# Pairing a minibinder with an acyl-CoA thioester hydrolase

The target, from a Spongiibacter acyl-CoA thioester hydrolase: MARDISSQRLELDNYPLQKLMETRYSDMDSYAHLNNGSIGRLYENCRALMHIEIYQKTDLFVPNATERTLLVECRLRYLHEGHFPGAVTVGTGIGGIGRSSYRVHQALFQDGRCIGLCDAVMVRVLGDTPSAIEGELRDRFSALLVKAPE

The starting binder, 63 residues long: SALEKVTNYALELVKDDDSPEVEIIMHIEYDGDEITIDAITERKKYKYAIKYKDNKFTYKQLR

Backbone model:
Amino acid sequence: MARDISSQRLELDNYPLQKLMETRYSDMDSYAHLNNGSIGRLYENCRALMHIEIYQKTDLFVPNATERTLLVECRLRYLHEGHFPGAVTVGTGIGGIGRSSYRVHQALFQDGRCIGLCDAVMVRVLGDTPSAIEGELRDRFSALLVKAPE
Amino acid sequence: SALEKVTNYALELVKDDDSPEVEIIMHIEYDGDEITIDAITERKKYKYAIKYKDNKFTYKQLR
């Protein structure tokens, strides 16, 4: 694995979607640090919000939804501990778009510092079949690409 | 969520590594009952197959 993380990943402004959330007491371990599993839930919630933005509908999350987004790989990097109380911000954006698959880049910030990263590989599925991301849908995915600093 | 529980279990398996940064990669297959996990630290790469059934975790270290 490359030990260096691109500085682009550590800048909140490079993520088109940014969600400020208060930490909750229930998100903490017994030492008042953010539980690592609770961090996963923060990323998951923000991916759901991103999909609502892209598809402009909320029936993606109902049983028997025709349009689905499946997580097939999730990479979590824990860089620093998070703390309660306080707010966190999750940056979310698209890291790349394949035929039916795409990458979601996320970063977690507290007190002006990136404390973690999440990279998800996801697949667009219609009726249990991986389906191409094309046309207007592909334009909506592209509109949420992360910034690449020049 | 199930991913939260699997992540916490994987982190517990490598707690004695004591590295300041940890990376967890989960590979999810929807037609199986196992999740393959890579845990990567400065010291070592660990690979596990993890099952969650009847509120219990089991694991097997892979090569």
């Amino acid at each position: 694995m490359a030990r260096d993380i691109s500085s682009q990943r550590l800048e909140l402004d490079n993520y088109p979607l940014q969600k400020l959330m208060e930490t909750r007491y229930s998100d903490m371990d017994s030492y008042a640090h953010l539980n690592n599993g609770s961090i996963g839930r923060l990323y998951e919630n923000c991916r759901a919000l991103m999909h609502i933005e892209i598809y402009q509908k909320t029936d993606l999350f109902v049983p028997n939804a025709t349009e689905r987004t499946l997580l097939v790989e999730c990479r979590l990097r824990y860089l620093h501990e998070g703390h309660f109380p306080g707010a966190v911000t999750v940056g979310t954006g698209i890291g790349g778009i394949g035929r039916s698959s795409y990458r979601v880049h996320q970063a977690l910030f507290q007190d002006g510092r990136c404390i973690g990263l999440c990279d998800a590989v996801m697949v667009r599925v219609l009726g249990d079949t991986p389906s191409a991301i094309e046309g207007e849908l592909r334009d909506r995915f592209s509109a949420l690409l992360v910034k690449a600093p020049e | 969520s199930a991913l939260e529980k699997v992540t916490n279990y994987a982190l517990e398996l490598v707690k004695d590594d004591d590295s300041p940064e940890v990376e967890i990669i989960m590979h999810i297959e929807y037609d199986g009952d196992e999740i393959t996990i890579d845990a990567i630290t400065e010291r070592k790469k660990y690979k596990y197959a993890i099952k969650y059934k009847d509120n219990k975790f089991t694991y097997k270290q892979l090569r």

The site is a target strand, Leu70 to Tyr78, and a neighboring helical surface, Asn36 to Arg47. The binder's first strand pairs with the target strand, while its first helix faces the helical surface.

All structures and all verdicts on binding here are computed rather than measured. Each mutant is made from, and compared with, the best design so far, called the template.

## The paired strand and the helix beside it

Binder Pro20 grazes target Tyr78 and Leu79, while Met26 pairs with and packs against Cys74. Should we expect P20D with M26Q to leave binding intact, or change it?

Change it for the worse, the prediction says. Asp20 finds no steady contact, though Gln26 keeps the pairing and adds packing on Leu76. A looser loop or a polar amide in greasy surroundings could be responsible.

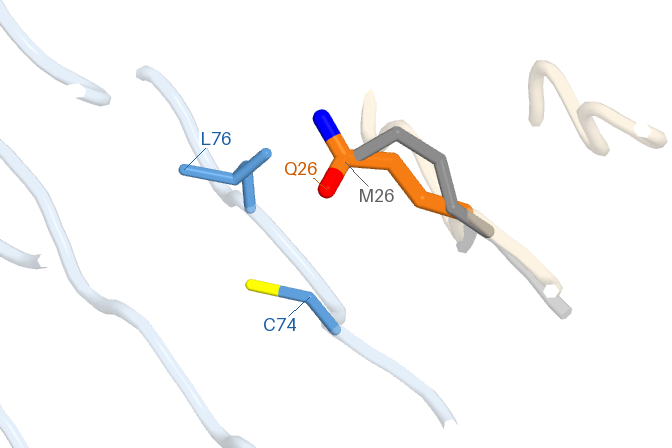
M26Q beside target Cys74 and Leu76, with the old side chain gray, the new one orange and target residues blue. Dashes in these pictures mark polar contacts in a single prediction; the text goes by what most predictions agree on, which may be fewer bonds.

Binder Ser1 lightly touches target Glu44. Is the effect of S1A enhancing, neutral or detrimental?

Detrimental to predicted affinity. Ala1 has no steady contact. The missing hydroxyl may matter, but so faint a contact explains little.

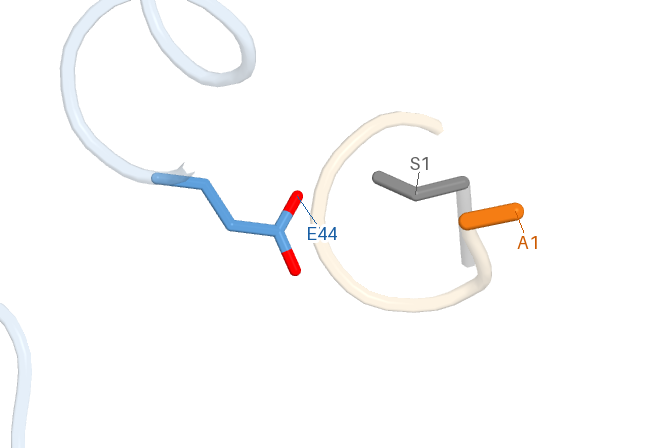
S1A near target Glu44.

Binder Thr7 brushes target Leu76 and Tyr78, and Ile25 rests on Glu73 and Arg75. How does T7K with I25K look for binding?

Poor: modelled binding deteriorates, and the pose is different. Lys7 hydrogen-bonds to the Gly40 backbone and packs on Leu71 and Cys74, but lies near Arg47. Lys25 keeps only Glu73. Added positive charge plausibly suits this arginine-rich site badly.

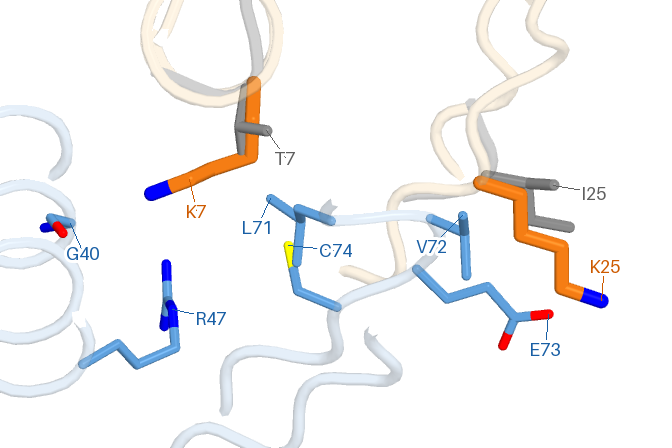
T7K and I25K, with the old binder laid onto the new pose, among target Gly40, Arg47 and Leu71 to Cys74.

Binder Ile28 pairs with target Val72 and packs against it and Leu71. Is the I28T mutant a stronger binder?

No, it is predicted to be weaker. Thr28 keeps the pairing but trades packing for hydrogen bonds to the backbone of both residues, and binder Tyr30 loses hold of Leu71. This patch seems to prefer hydrophobic bulk.

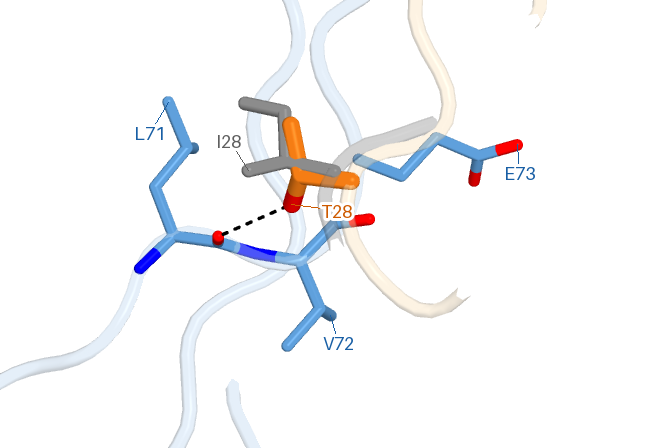
I28T beside target Leu71, Val72 and Glu73.

Binder Ile24 pairs with target Leu76, and Ile40, on the second strand, touches Met1. How would I24F with I40F change the interaction?

It would weaken it, by the computation. Phe24 keeps the pairing without gaining packing, and Phe40 loses Met1. Binder Glu4 also leaves Gly37 and sits near the like-charged Glu44. Either ring may fit awkwardly.

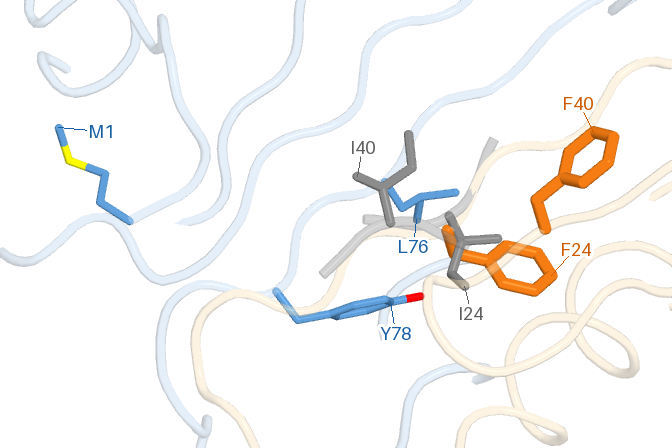
I24F and I40F with target Met1, Leu76 and Tyr78.

Binder Val22 pairs with target Tyr78. Is V22Q an improvement or a regression?

Neither; its predicted binding is on par. Gln22 keeps the backbone bond, which may be why a polar side chain is tolerated. The pose shifts, with binder Glu4 losing its salt bridge to Arg41 as Asn8 gains a hydrogen bond to Glu44.

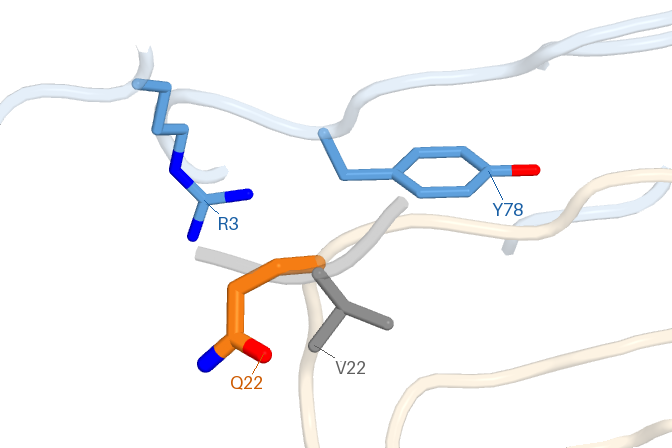
V22Q near target Arg3 and Tyr78.

## The helix face and the strand's first residues

Binder Leu3 only skims target Leu71, while Leu11 lies against Asn36 and Tyr78. Should L3F with L11A preserve binding, or alter it?

Alter it for the better, as modelled, and this mutant becomes the template. Phe3 packs on Gly40, Glu44, Arg47, Leu71 and Cys74, while Ala11 keeps only Asn36. The ring probably fills room beside the glycine, although this pair alone cannot assign credit.

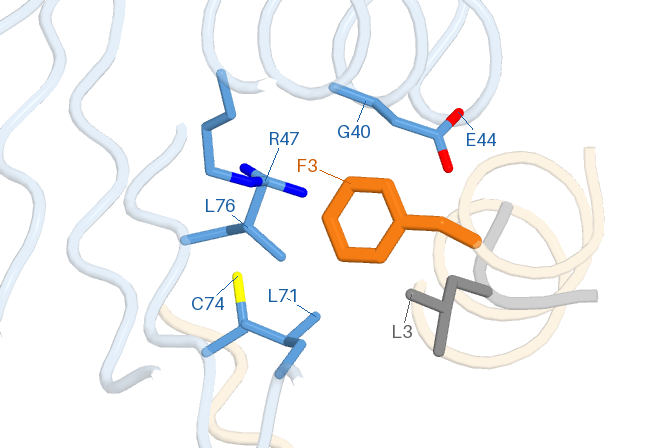
L3F among target Gly40, Glu44, Arg47, Leu71, Cys74 and Leu76.

Binder Glu23 forms a salt bridge with target Arg75 and touches Met1 and Arg77, while Thr41 grazes Met1. Is E23I with T41L enhancing, neutral or detrimental?

Neutral in the prediction, so the template stays. Ile23 merely brushes Arg75 to Arg77, and Leu41 has no steady contact. The salt bridge appears dispensable, though new packing by binder Phe3 on Leu76 and Val22 on Tyr78 may compensate.

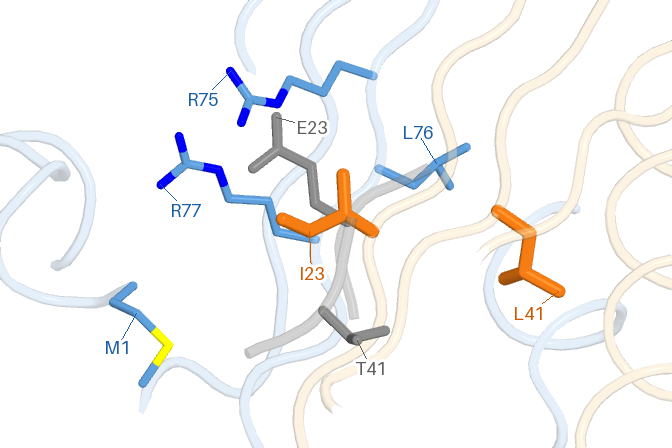
E23I and T41L near target Met1, Arg75, Leu76 and Arg77.

Binder Val22 still holds target Tyr78 through its backbone. How does V22F look?

Unremarkable, with computed binding about unchanged, and it is not kept. Phe22 retains the pairing and adds packing on Tyr78. There is apparently room for a ring, but little reward.

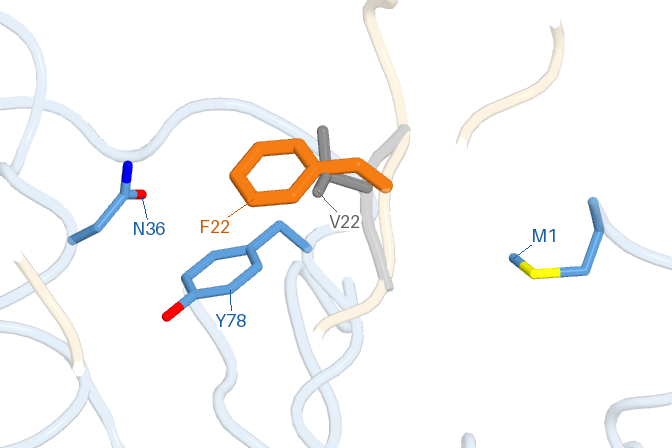
V22F with target Met1, Asn36 and Tyr78.

Binder Phe3 lies among target Gly40, Glu44, Arg47, Leu71 and Cys74. Does F3Y make a stronger binder?

No, a weaker one by prediction. Tyr3 retains only Leu71. Its hydroxyl probably lacks room or a partner in the pocket, displacing the ring.

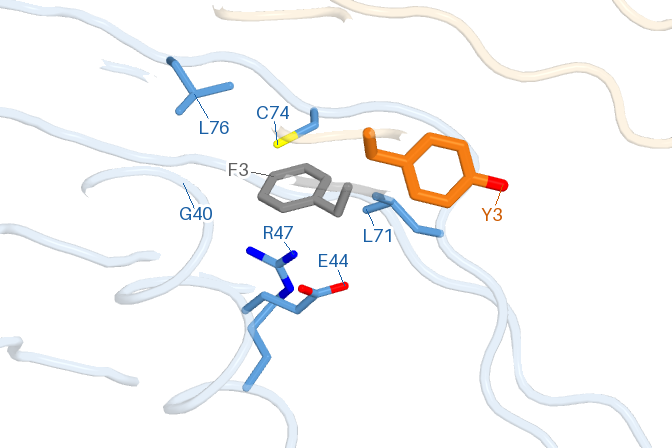
F3Y among target Gly40, Glu44, Arg47, Leu71, Cys74 and Leu76.

## The loop and the strand that follows

Binder Ser19 sits in a loop with no steady target contact. How would S19D change the interaction?

It is predicted to strengthen it, and the swap joins the template. Asp19 has no steady contact either. Binder Phe3 and Ile24 gain packing on Leu76, and Val22 on Tyr78, while other packing fades, including Met26 on Cys74. Aspartate may settle the loop, but the contacts offer no direct explanation.

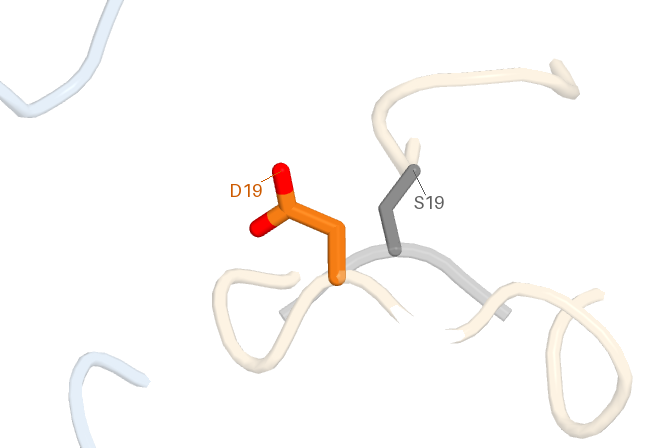
S19D, with no target residue close enough to draw.

Binder Ile28 now packs on target Leu71, Val72 and Glu73. Is I28V an improvement or a regression?

A large regression in predicted binding. Val28 keeps its pairing but packs only on Val72, and binder Ser1 and Phe3 lose Glu44. Like threonine, valine is shorter than isoleucine, suggesting that reach matters as well as hydrophobicity.

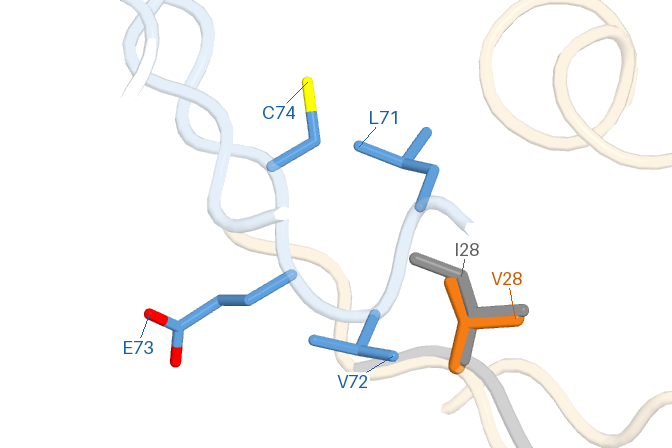
I28V beside target Leu71 to Cys74.

Binder Glu23 forms its salt bridge with target Arg75, on which Ile25 also rests. Would E23P with I25F leave binding intact, or change it?

Change it, and much for the worse in the model. Pro23 moves to Leu79, and Phe25 to Ala2 and Arg77. The strand slips by two residues, so Ile24 pairs with Tyr78 and Met26 with Leu76. Since isoleucine was tolerated at 23, lost charge is an unlikely sole cause. Proline, lacking a backbone NH, may disrupt the sheet, though Phe25 could contribute.

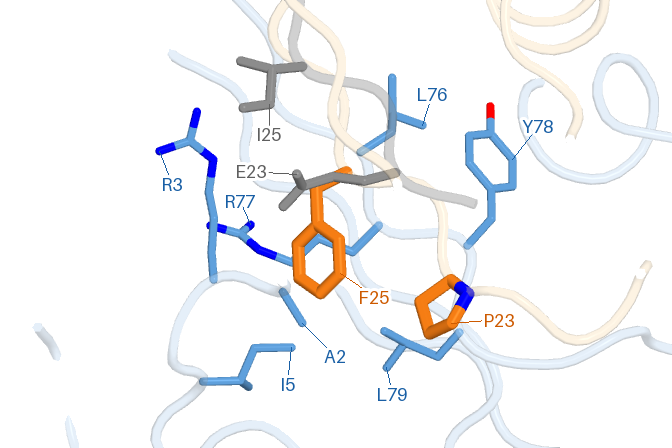
E23P and I25F, with the old binder laid onto the new pose, near target Ala2 and Leu76 to Leu79.

## Around Tyr78 and Cys74

Binder Ala11 touches target Asn36. Is A11L enhancing, neutral or detrimental?

Enhancing, by the computation, and this mutant is the new template. The restored Leu11 reaches Tyr78 as well as Asn36, presumably covering surface that alanine leaves bare. This suggests that L3F drove the earlier gain despite L11A.

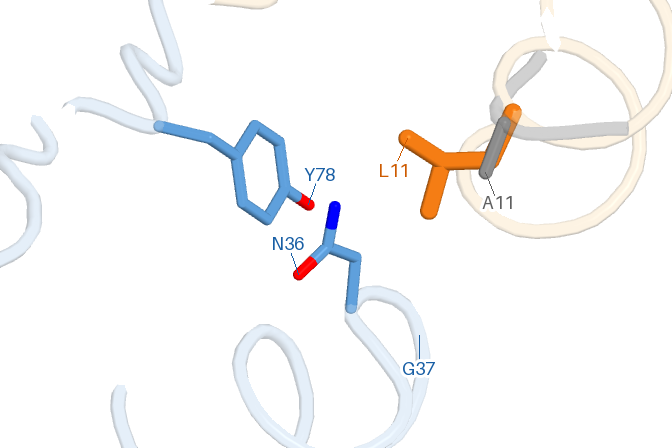
A11L with target Asn36, Gly37 and Tyr78.

Binder Val22 now both pairs with and packs on target Tyr78. How does V22A look?

Very poor: predicted binding falls sharply. Ala22 keeps the pairing but loses the packing, and the pose shifts, taking binder Phe3 off Gly40 and Glu44. Since glutamine and phenylalanine were tolerated in earlier templates, this position seems to need some bulk, perhaps to support the strand.

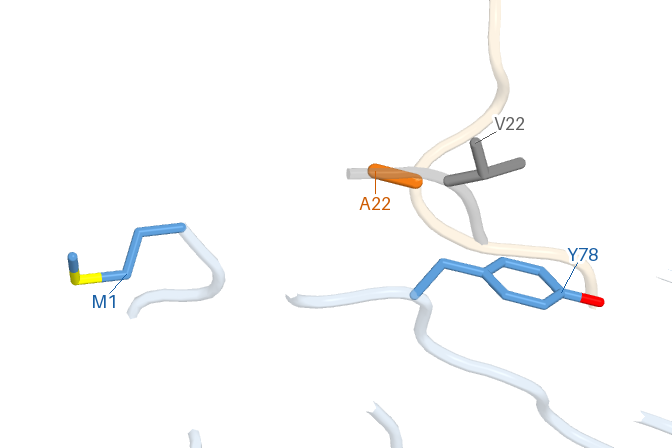
V22A near target Met1 and Tyr78.

Binder Met26 pairs with target Cys74. Is the M26R mutant a stronger binder?

No, it is predicted to be far weaker. No reliable pose emerges, so its contacts cannot be read. A long, charged side chain probably suits the nonpolar surroundings of Cys74 badly, consistent with the decline of the Gln26 mutant.

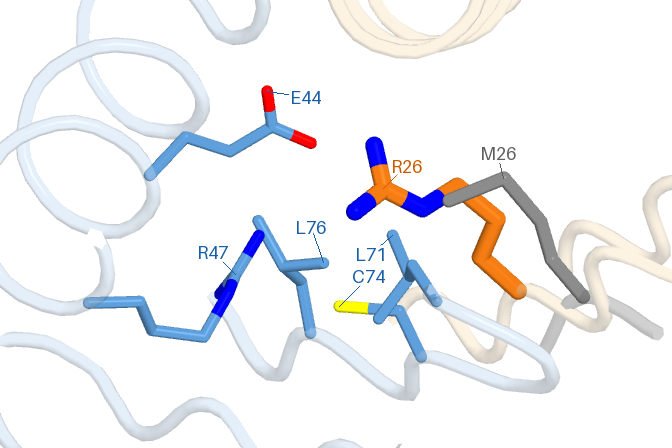
M26R with target Glu44, Arg47, Leu71, Cys74 and Leu76.

Binder Ser1 hydrogen-bonds to target Glu44, and Phe3 packs on Gly40, Glu44, Leu71, Cys74 and Leu76. How would S1Y with F3V change the interaction?

It would greatly weaken it, as modelled. Tyr1 just grazes Phe61, and Val3 has no steady contact. The pose shifts, and binder Glu4 loses its salt bridge to Arg41. An emptied pocket is a likely cause, but the swaps are not tested separately.

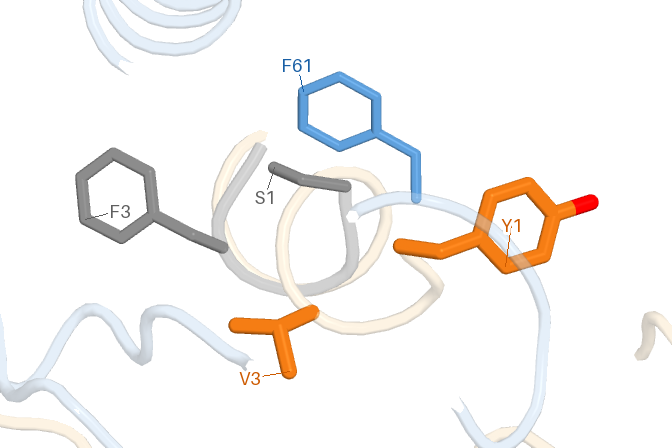
S1Y and F3V, with the old binder laid onto the new pose, and target Phe61.

## The whole interface

The best design carries L3F and S19D, with Leu11 restored. It has a confidently modelled interface and is predicted to bind far better than the start.

Its sequence: SAFEKVTNYALELVKDDDDPEVEIIMHIEYDGDEITIDAITERKKYKYAIKYKDNKFTYKQLR

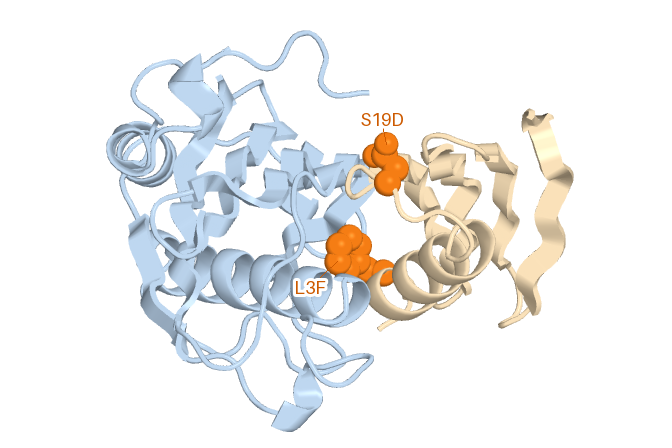
The final complex, with the target pale blue, the binder pale orange and side chains that differ from the start as orange spheres.

The predictions favor a continuous strand, with binder residues 22, 24, 26 and 28 paired to target Tyr78, Leu76, Cys74 and Val72. Along it, they favor isoleucine at 28, methionine over polar or charged alternatives at 26, and something larger than alanine at 22.

On the helix, they favor phenylalanine at 3, between target Gly40 and the strand, and leucine at 11, against Asn36 and Tyr78. Serine at 1 and aspartate at 19 are also preferred, for less certain reasons. Binder Glu4 and Glu23 complement target Arg41 and Arg75, although each salt bridge is lost in a mutant that stays on par.

The predictions disfavor shrinking 28, alanine at 11 or 22, tyrosine at 3 and arginine at 26. With less certainty, because these swaps come in pairs, they also argue against valine at 3, proline at 23, lysines at 7 and 25, and phenylalanines at 24 and 40.